# Designing a minibinder against a Thermoplasmata flavodoxin domain-containing protein

The target was a flavodoxin domain-containing protein from Thermoplasmata.

Target sequence: MGRTAVIYATGMTKNTKKVAEYIARQIGADIFNLKEITMINTTEYDTIVFGTGIHAGKPYKQLVEYIEKNKDSLVQKRLFLFIECMYNGEKGDAQRDAVAEQLGIQKAVYFNKKADEMNEAGFPKAVDDFIAEL

Starting binder: VRRRRRREEEEDDDDDDYDDVDDPDLSPEELLKLFRDFVREYLSLIKDLRELLRKPKPTAATEFFREVTRDELRAYRKIIIRLLRRIRRRQ

The predicted pose of the binder on its target:
């Protein structure tokens, strides 16, 4: 039986934190904020959901550093990524692809509060689509 | 069902990026904290843009990061001004 962890780095608006908390509640995952804790034992998790906002077009440094320091323990895990970014369409796709390439995580999605479709909890429907793939 | 939108004012699309800024229940302390946090992030983005602009022959990737950073600065500037107006009205 595999377990899931949500590991995220959030910005000043806490939008990434809110999404991470929602995802963790929906799937019963443990949740870790990289601005509060950097030592996370991942032995018991087979799936990791990473989350980040954007700073100067890049993911937060805390997430980049965590992945670099822990890549040996991550190599056999299912890795997913969500990105809170300001873009939709082509720019959003380009932003996602750049972040996914930098972090080495292929299963990446992005969203923001300007989504056309929102769920009843006030999050973009794309968040629920992402959850369904986990 | 209640009216949430006012028909007499034009909608400002650029304001929707950070709905928490418009939360009417924010305390004066929370408003000041948000203001300081956004100013700090804005200054950090300016530092990053300066570093991107120092590159003598920018690649396509560098041009993308310059564009994103300018868009982030524009968005944050609007939020900072809105927060400042809210803080002034509370005084």
């Amino acid at each position: 039986m595999g377990r899931t962890a949500v590991i995220y780095a959030t910005g000043m608006t806490k939008n990434t934190k809110k999404v991470a908390e929602y995802i963790a509640r929906q799937i019963g995952a443990d949740i870790f904020n990289l601005k509060e804790i950097t030592m996370i034992n991942t032995t018991e998790y087979d799936t990791i959901v990473f989350g980040t906002g954007i700073h100067a077009g890049k993911p937060y440094k805390q997430l980049v550093e965590y992945i670099e320091k822990n890549k040996d323990s991550l190599v056999q895990k299912r890795l997913f990524l969500f990105i809170e970014c300001m873009y939709n369409g082509e720019k959003g796709d380009a932003q996602r692809d750049a972040v996914a390439e930098q972090l080495g995580i292929q299963k990446a999605v992005y969203f923001n509060k300007k989504a056309d479709e929102m769920n009843e909890a006030g999050f973009p429907k794309a968040v629920d689509d992402f959850i369904a793939e986990l | 069902v209640r009216r949430r939108r006012r028909r007499e004012e034009e909608e400002d699309d650029d304001d929707d990026d950070y709905d928490d800024v418009d939360d009417p229940d924010l305390s004066p302390e929370e408003l000041l904290k948000l203001f300081r946090d956004f100013v700090r992030e804005y200054l950090s983005l300016i530092k990053d843009l300066r570093e991107l602009l120092r590159k003598p022959k920018p690649t396509a990737a560098t041009e993308f990061f310059r564009e994103v950073t300018r868009d982030e600065l524009r968005a944050y500037r609007k939020i900072i001004i809105r927060l400042l107006r809210r803080i002034r009205r509370r005084q």

Every structure and outcome below was computed rather than measured, so treat them as plausible but unverified predictions.

## The acidic loop and its partners on the helices

The first mutant combined D17N, D20S and E72K. Once these replacements were made, the predicted interaction was severely undermined, and the starting design remained the template, the best design so far. In the binder's loop, Asp17 and Asp20 had formed salt bridges with target Lys114 and Lys18, respectively. On helix 2, Glu72 had rested against target His55 and hydrogen-bonded to the backbone of Ala56 and Gly57. The mutant could not be placed reliably, probably because it lacked these carboxylates, though no single replacement could be blamed.

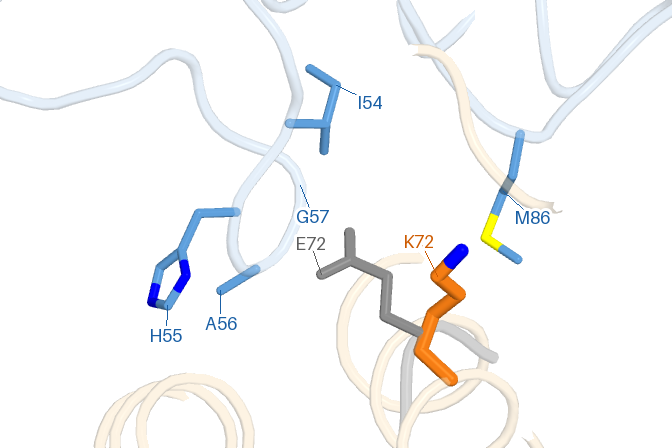
E72K near target His55, Ala56 and Gly57, with the old side chain in gray, the new one in orange and target residues in blue. Throughout, dashed lines are the polar contacts of just the one model drawn; the text goes by what most predictions agree on, which may be fewer bonds.

Next came D14N, which left predicted affinity about as it was, so the template stayed. Binder Asp14, in the loop, had only grazed target Lys114, and the asparagine found no lasting partner. That particular charge appeared dispensable.

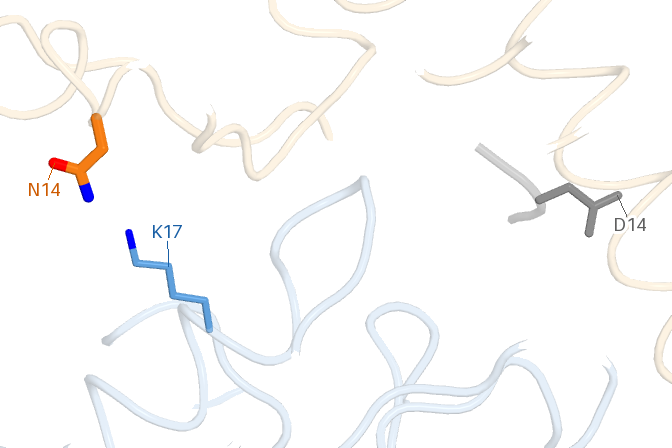
D14N, shown with target Lys17.

D17Y left the binder's modelled hold on the target tighter and became the template. Loop position 17 gave up its salt bridge to target Lys114, but the tyrosine lay against target Glu84, Cys85, Met86 and Asn112 and hydrogen-bonded to the backbone of Glu84 and Cys85. Its own backbone bonded to target Asn15, while binder Asp20 picked up contacts with target Thr13 and Lys14. A large ring with a polar tip seemed to suit this partly polar patch better than a short acid did.

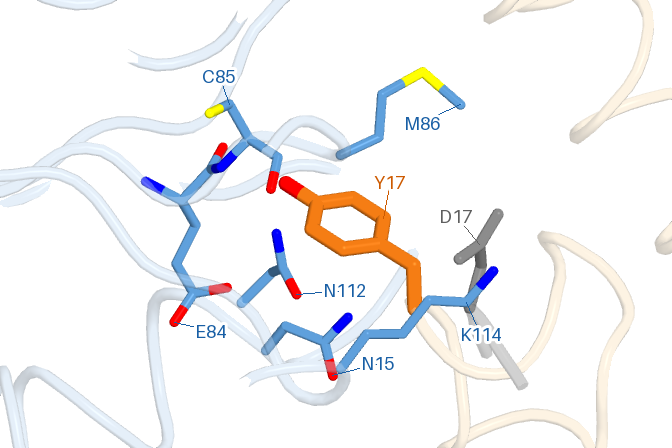
D17Y among target Asn15, Glu84, Cys85, Met86, Asn112 and Lys114.

For D19S, F38L and L45M together, the computed binding verdict was strongly unfavorable. In the template, loop residue Asp19 had paired with target Lys18 and Lys113. On helix 1, Phe38 had touched target Met12, and Leu45 had covered target His55 and Ala56. No dependable pose emerged, so the lost charge could not be separated from the reshaped hydrophobic contacts.

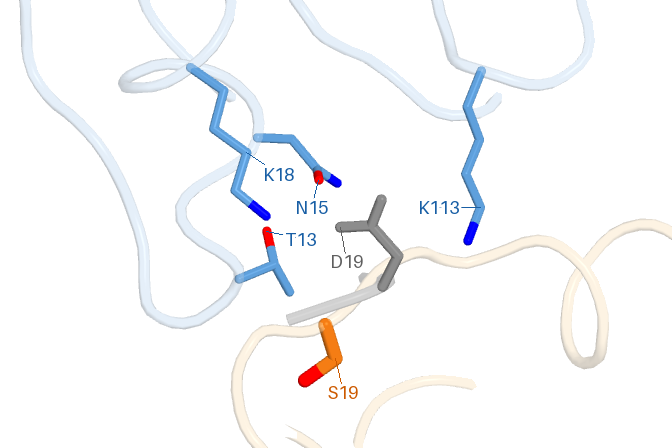
D19S with target Thr13, Asn15, Lys18 and Lys113.

Once D13S, Y17E and D19P went into the loop, the modelled interaction was badly undermined. The backbone of binder Asp13 had hydrogen-bonded to target Lys114, Tyr17 had occupied the patch around target Cys85, and Asp19 had bridged to target Lys18 and Lys113. The mutant had no clear binding mode. Losing the ring, losing the salt bridges or stiffening the loop with proline could each have contributed.

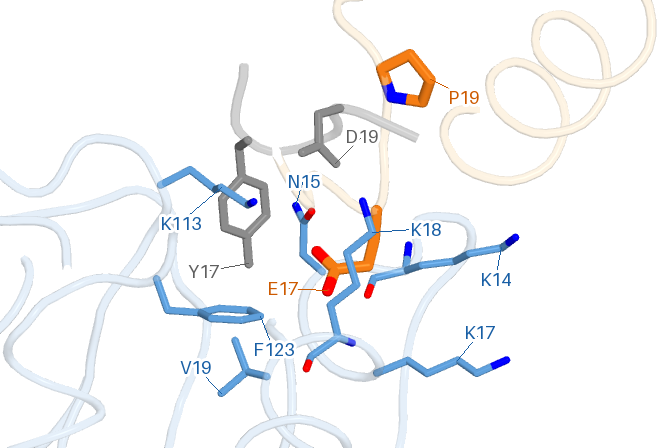
Y17E and D19P near target Lys14, Asn15, Lys18 and Lys113.

## Along helix 2

As for D71N, it sharply weakened predicted affinity. Binder Asp71 had sat against target Met86 and Tyr87, hydrogen-bonded to Tyr87 and formed a salt bridge with Lys91. Asparagine is nearly the same size and can still hydrogen-bond, yet the mutant found no convincing position on the target. Because the replacement came alone, it pointed to the negative charge as the important feature.

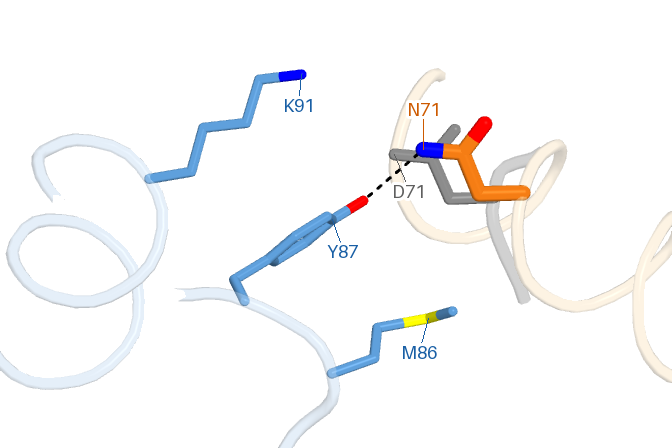
D71N beside target Met86, Tyr87 and Lys91.

D12P with E72P left the expected hold far looser than the template's, with no trustworthy pose. Binder Asp12, in the loop, had merely brushed target Lys114, whereas Glu72 had engaged target His55, Ala56 and Gly57. Proline cannot reproduce those side-chain hydrogen bonds and tends to disrupt helices, which made E72P the likelier culprit, although the pair did not isolate it.

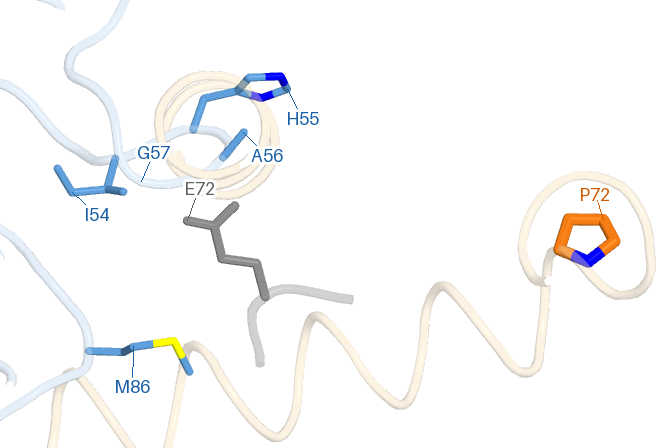
E72P with target Ile54, His55, Ala56, Gly57 and Met86.

For I79V, the predicted binding verdict was favorable, and the replacement joined the template. Neither isoleucine nor the smaller valine made steady contact with the target from this helix 2 position. Elsewhere, binder Tyr17 traded its hydrogen bond to the backbone of target Glu84 for one to the side chain and gained contact with target Lys113, while binder Asp20 lost its bond to target Lys14. These remote shifts did not clearly explain the gain.

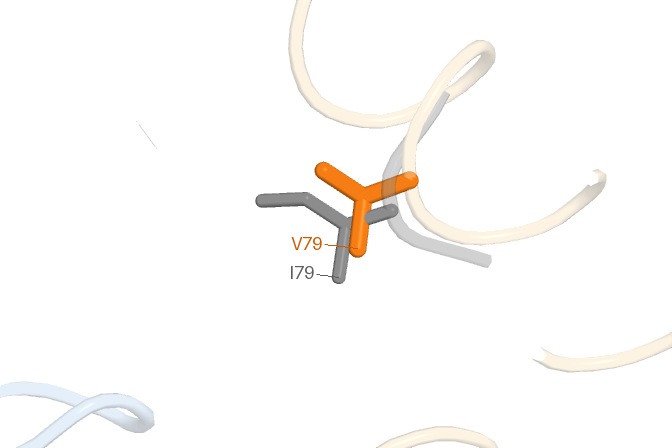
I79V, with no target residue near enough to draw.

## The loop and the hydrophobic contacts

Once D16V and F65L were made, the predicted interaction was strengthened, and both were carried forward. In the loop, Asp16 had hardly reached target Lys114, whereas Val16 nestled against it, plausibly using the lysine's aliphatic stem. On helix 2, Leu65 kept the phenylalanine's contacts with target Gly57 and Lys58. The gain came even though binder Tyr17 lost its hydrogen bonds to target Glu84 and Cys85 and its contact with Asn112. Neither replacement could be credited alone.

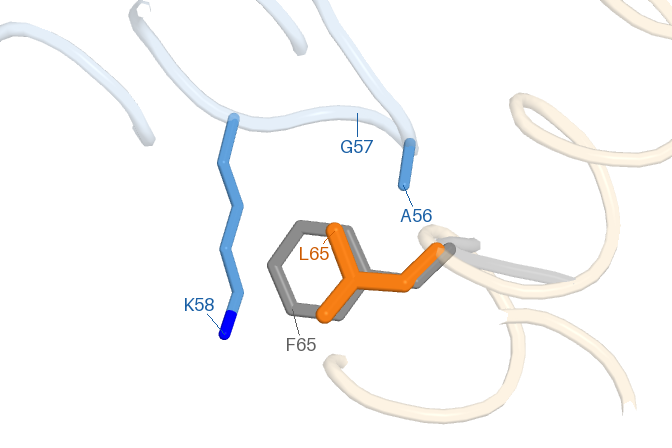
F65L next to target Ala56, Gly57 and Lys58.

Regarding Y17M plus F38V, predicted affinity stayed roughly level, and the template was retained. In that template, Tyr17 only skimmed target Thr13, Asn15 and Lys113; Met17 hydrogen-bonded through its backbone to Thr13 and Asn15. On helix 1, Val38 kept contact with target Met12 but lost Thr13, and binder Val16 gained contact with target Asn112. Either both replacements were tolerated or their effects offset each other.

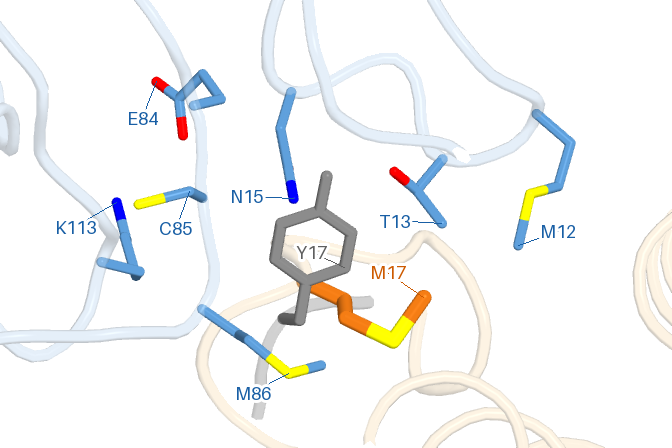
Y17M among target Thr13, Asn15, Glu84, Cys85, Met86 and Lys113.

D19Y, L65H and D71M left the computed hold much looser. Binder Asp19 had paired with target Lys113, Leu65 had leaned on target Gly57 and Lys58, and Asp71 had engaged target Met86, Tyr87 and Lys91. The mutant's placement was too uncertain to read new contacts. Judging from D71N, removing the charge at position 71 might have been enough, though the other replacements may have added to it.

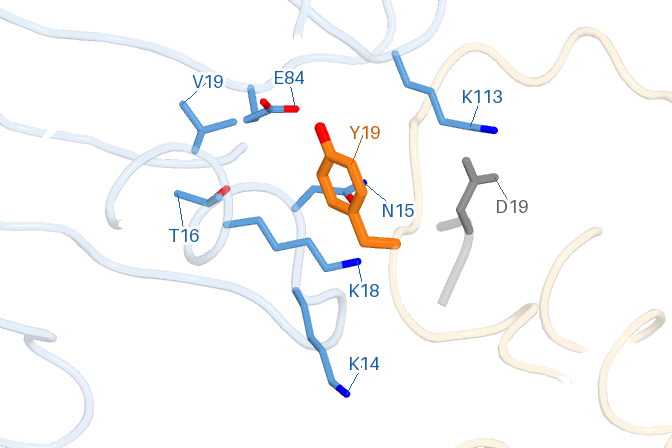
D19Y near target Asn15, Lys18, Glu84 and Lys113.

Looking at F64W, the modelled binding verdict was neutral, so the template kept Phe64. This helix 2 residue had rested on target Ala94 and Gln95, and the larger indole also reached Tyr87 and Lys91. Binder Asp19 added a salt bridge to target Lys18, and Glu72 added contact with target Ala56. There seemed to be room for a bigger ring, but the extra contact brought no evident benefit.

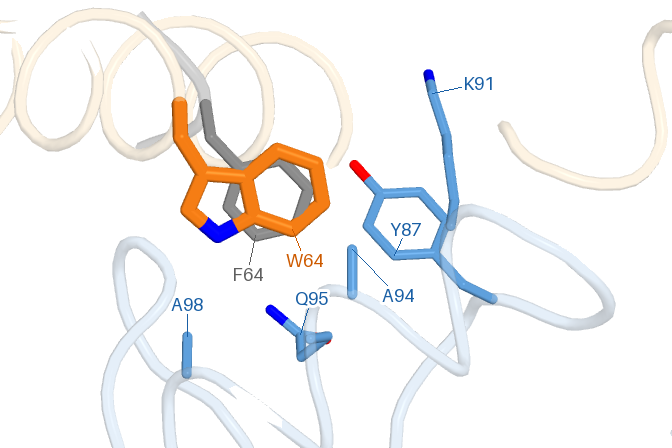
F64W with target Tyr87, Lys91, Ala94, Gln95 and Ala98.

## Around the target's His55 loop

Once D20G, L45D and E72F were introduced, the predicted interaction was heavily undermined, and no reliable complex emerged. Binder Asp20 had touched target Thr13, while Leu45 and Glu72 had met the target's His55 loop from helix 1 and helix 2. The mutant put a charge where a hydrophobic contact had been and a nonpolar ring where hydrogen bonds had been. Either mismatch could have mattered, as could the glycine's added flexibility.

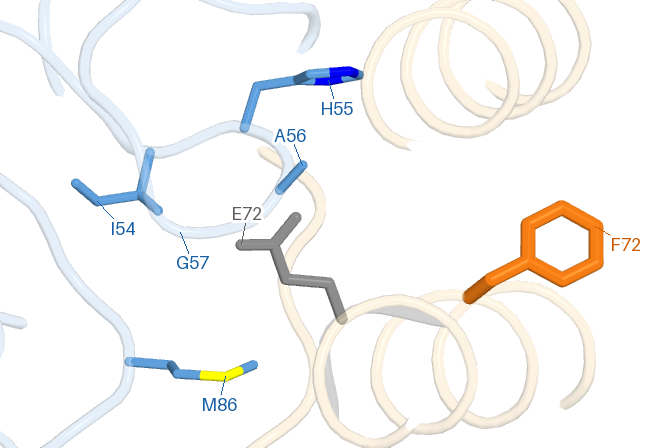
E72F beside target Ile54, His55, Ala56, Gly57 and Met86.

In the case of D19S with D48V, predicted affinity weakened, and neither was kept. Ser19 held target Lys113 by a hydrogen bond in place of a salt bridge. On helix 1, Val48 still touched target Ala56 but lacked the aspartate's hydrogen bond to His55, and binder Thr69 lost contact with target Ala56. The poorer polar pairing was a plausible cause. Since this mutant still had a defined pose, D19S alone probably did not explain the earlier result with F38L and L45M.

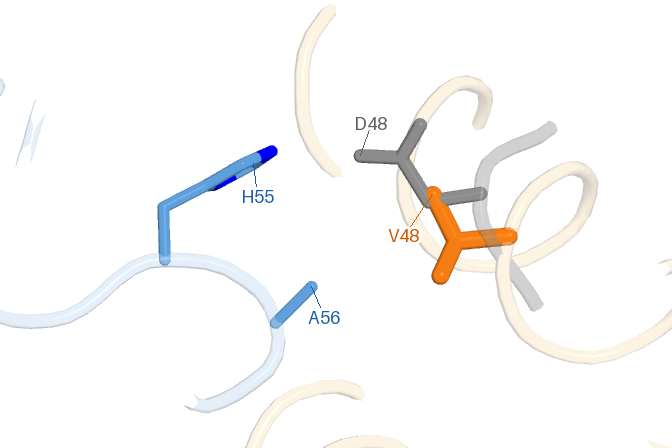
D48V next to target His55 and Ala56.

L32K, V39I and V68A left the modelled hold tighter, and this mutant became the template. Positions 32 and 39, on helix 1, had no persistent target contact before or after. On helix 2, Val68 had touched target Gly57 and Tyr87, and the smaller alanine kept only Tyr87. In the loop, Val16 gained a backbone hydrogen bond to target Lys114, and Tyr17 regained its bonds to target Glu84 and Cys85. The binder may have settled differently, but which replacement was responsible remained unresolved.

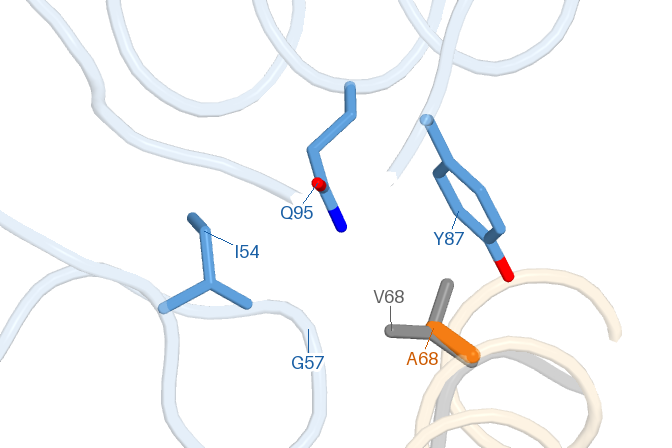
V68A with target Ile54, Gly57, Tyr87 and Gln95.

For L45F, the computed binding verdict was strongly unfavorable. Binder Leu45 had fitted against target His55 and Ala56, and with phenylalanine no credible pose was found. Methionine and aspartate had also fared poorly here, albeit alongside other replacements. Hydrophobicity alone therefore seemed insufficient, and the site probably favored leucine's size and branched shape.

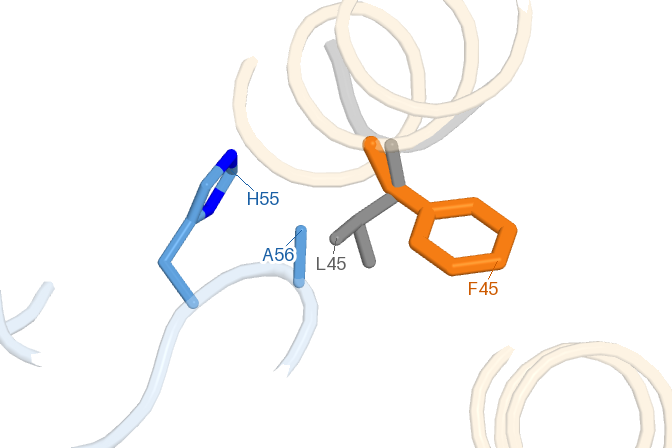
L45F beside target His55 and Ala56.

Once E72Y was made, the predicted interaction was greatly undermined. Binder Glu72 had contacted target His55, Ala56 and Met86 and hydrogen-bonded to the backbone of Ala56 and Gly57. Tyr72 lay against target Ile54 and Met86 without those bonds. Binder Val16 and Tyr17 also lost hydrogen bonds, although Asp19 and Asp20 gained contacts. Together with the lysine, proline and phenylalanine mutants, this suggested that the target backbone here favored a carboxylate, for which bulk was no substitute.

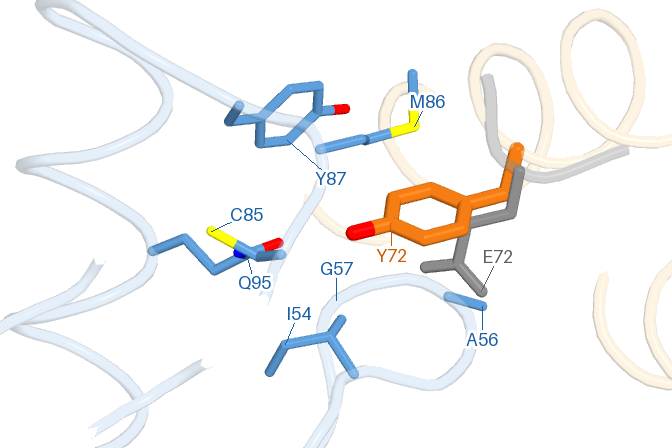
E72Y among target Ile54, Ala56, Gly57, Met86 and Tyr87.

## The interface as a whole

The best design carried D16V, D17Y, L32K, V39I, F65L, V68A and I79V. It was predicted to bind far better than the starting design, with a confidently modelled interface.

Final binder: VRRRRRREEEEDDDDVYYDDVDDPDLSPEELKKLFRDFIREYLSLIKDLRELLRKPKPTAATEFLREATRDELRAYRKVIIRLLRRIRRRQ

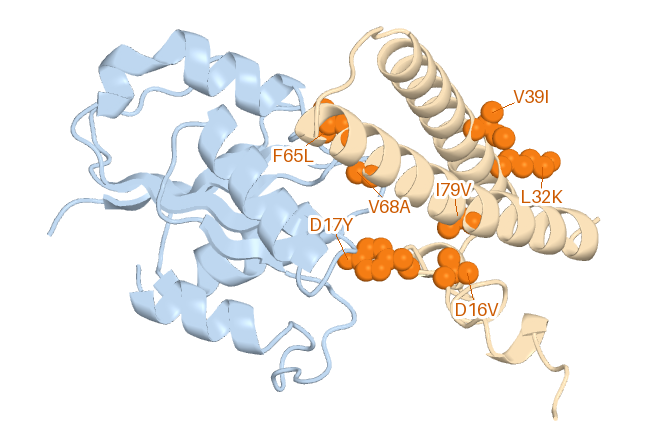
The final complex, with the target in pale blue, the binder in pale orange and side chains that differ from the start as orange spheres.

The predictions most clearly favored keeping binder Glu72 against the backbone of target Ala56 and Gly57, Asp71 beside target Tyr87 and Lys91, and Leu45 on target His55 and Ala56. A lone replacement at each was very costly. Around them, binder Glu41, Ser44 and Asp48 hydrogen-bonded to target His55, while Phe38 and Tyr76 helped cover target Met12, though none of these was tested alone.

In the binder's loop, the predictions favored a large uncharged residue at position 17, with tyrosine the best supported, near target Glu84 to Met86. The best design also retained Asp19 and Asp20 facing the target's lysines. On helix 2, the models accepted either phenylalanine or tryptophan at position 64 and, in combination with other replacements, smaller nonpolar residues at 65 and 68. They argued against neutralizing Asp71, exchanging Glu72's hydrogen bonds for bulk, enlarging Leu45 to an aromatic ring, or stripping several interface acids at once.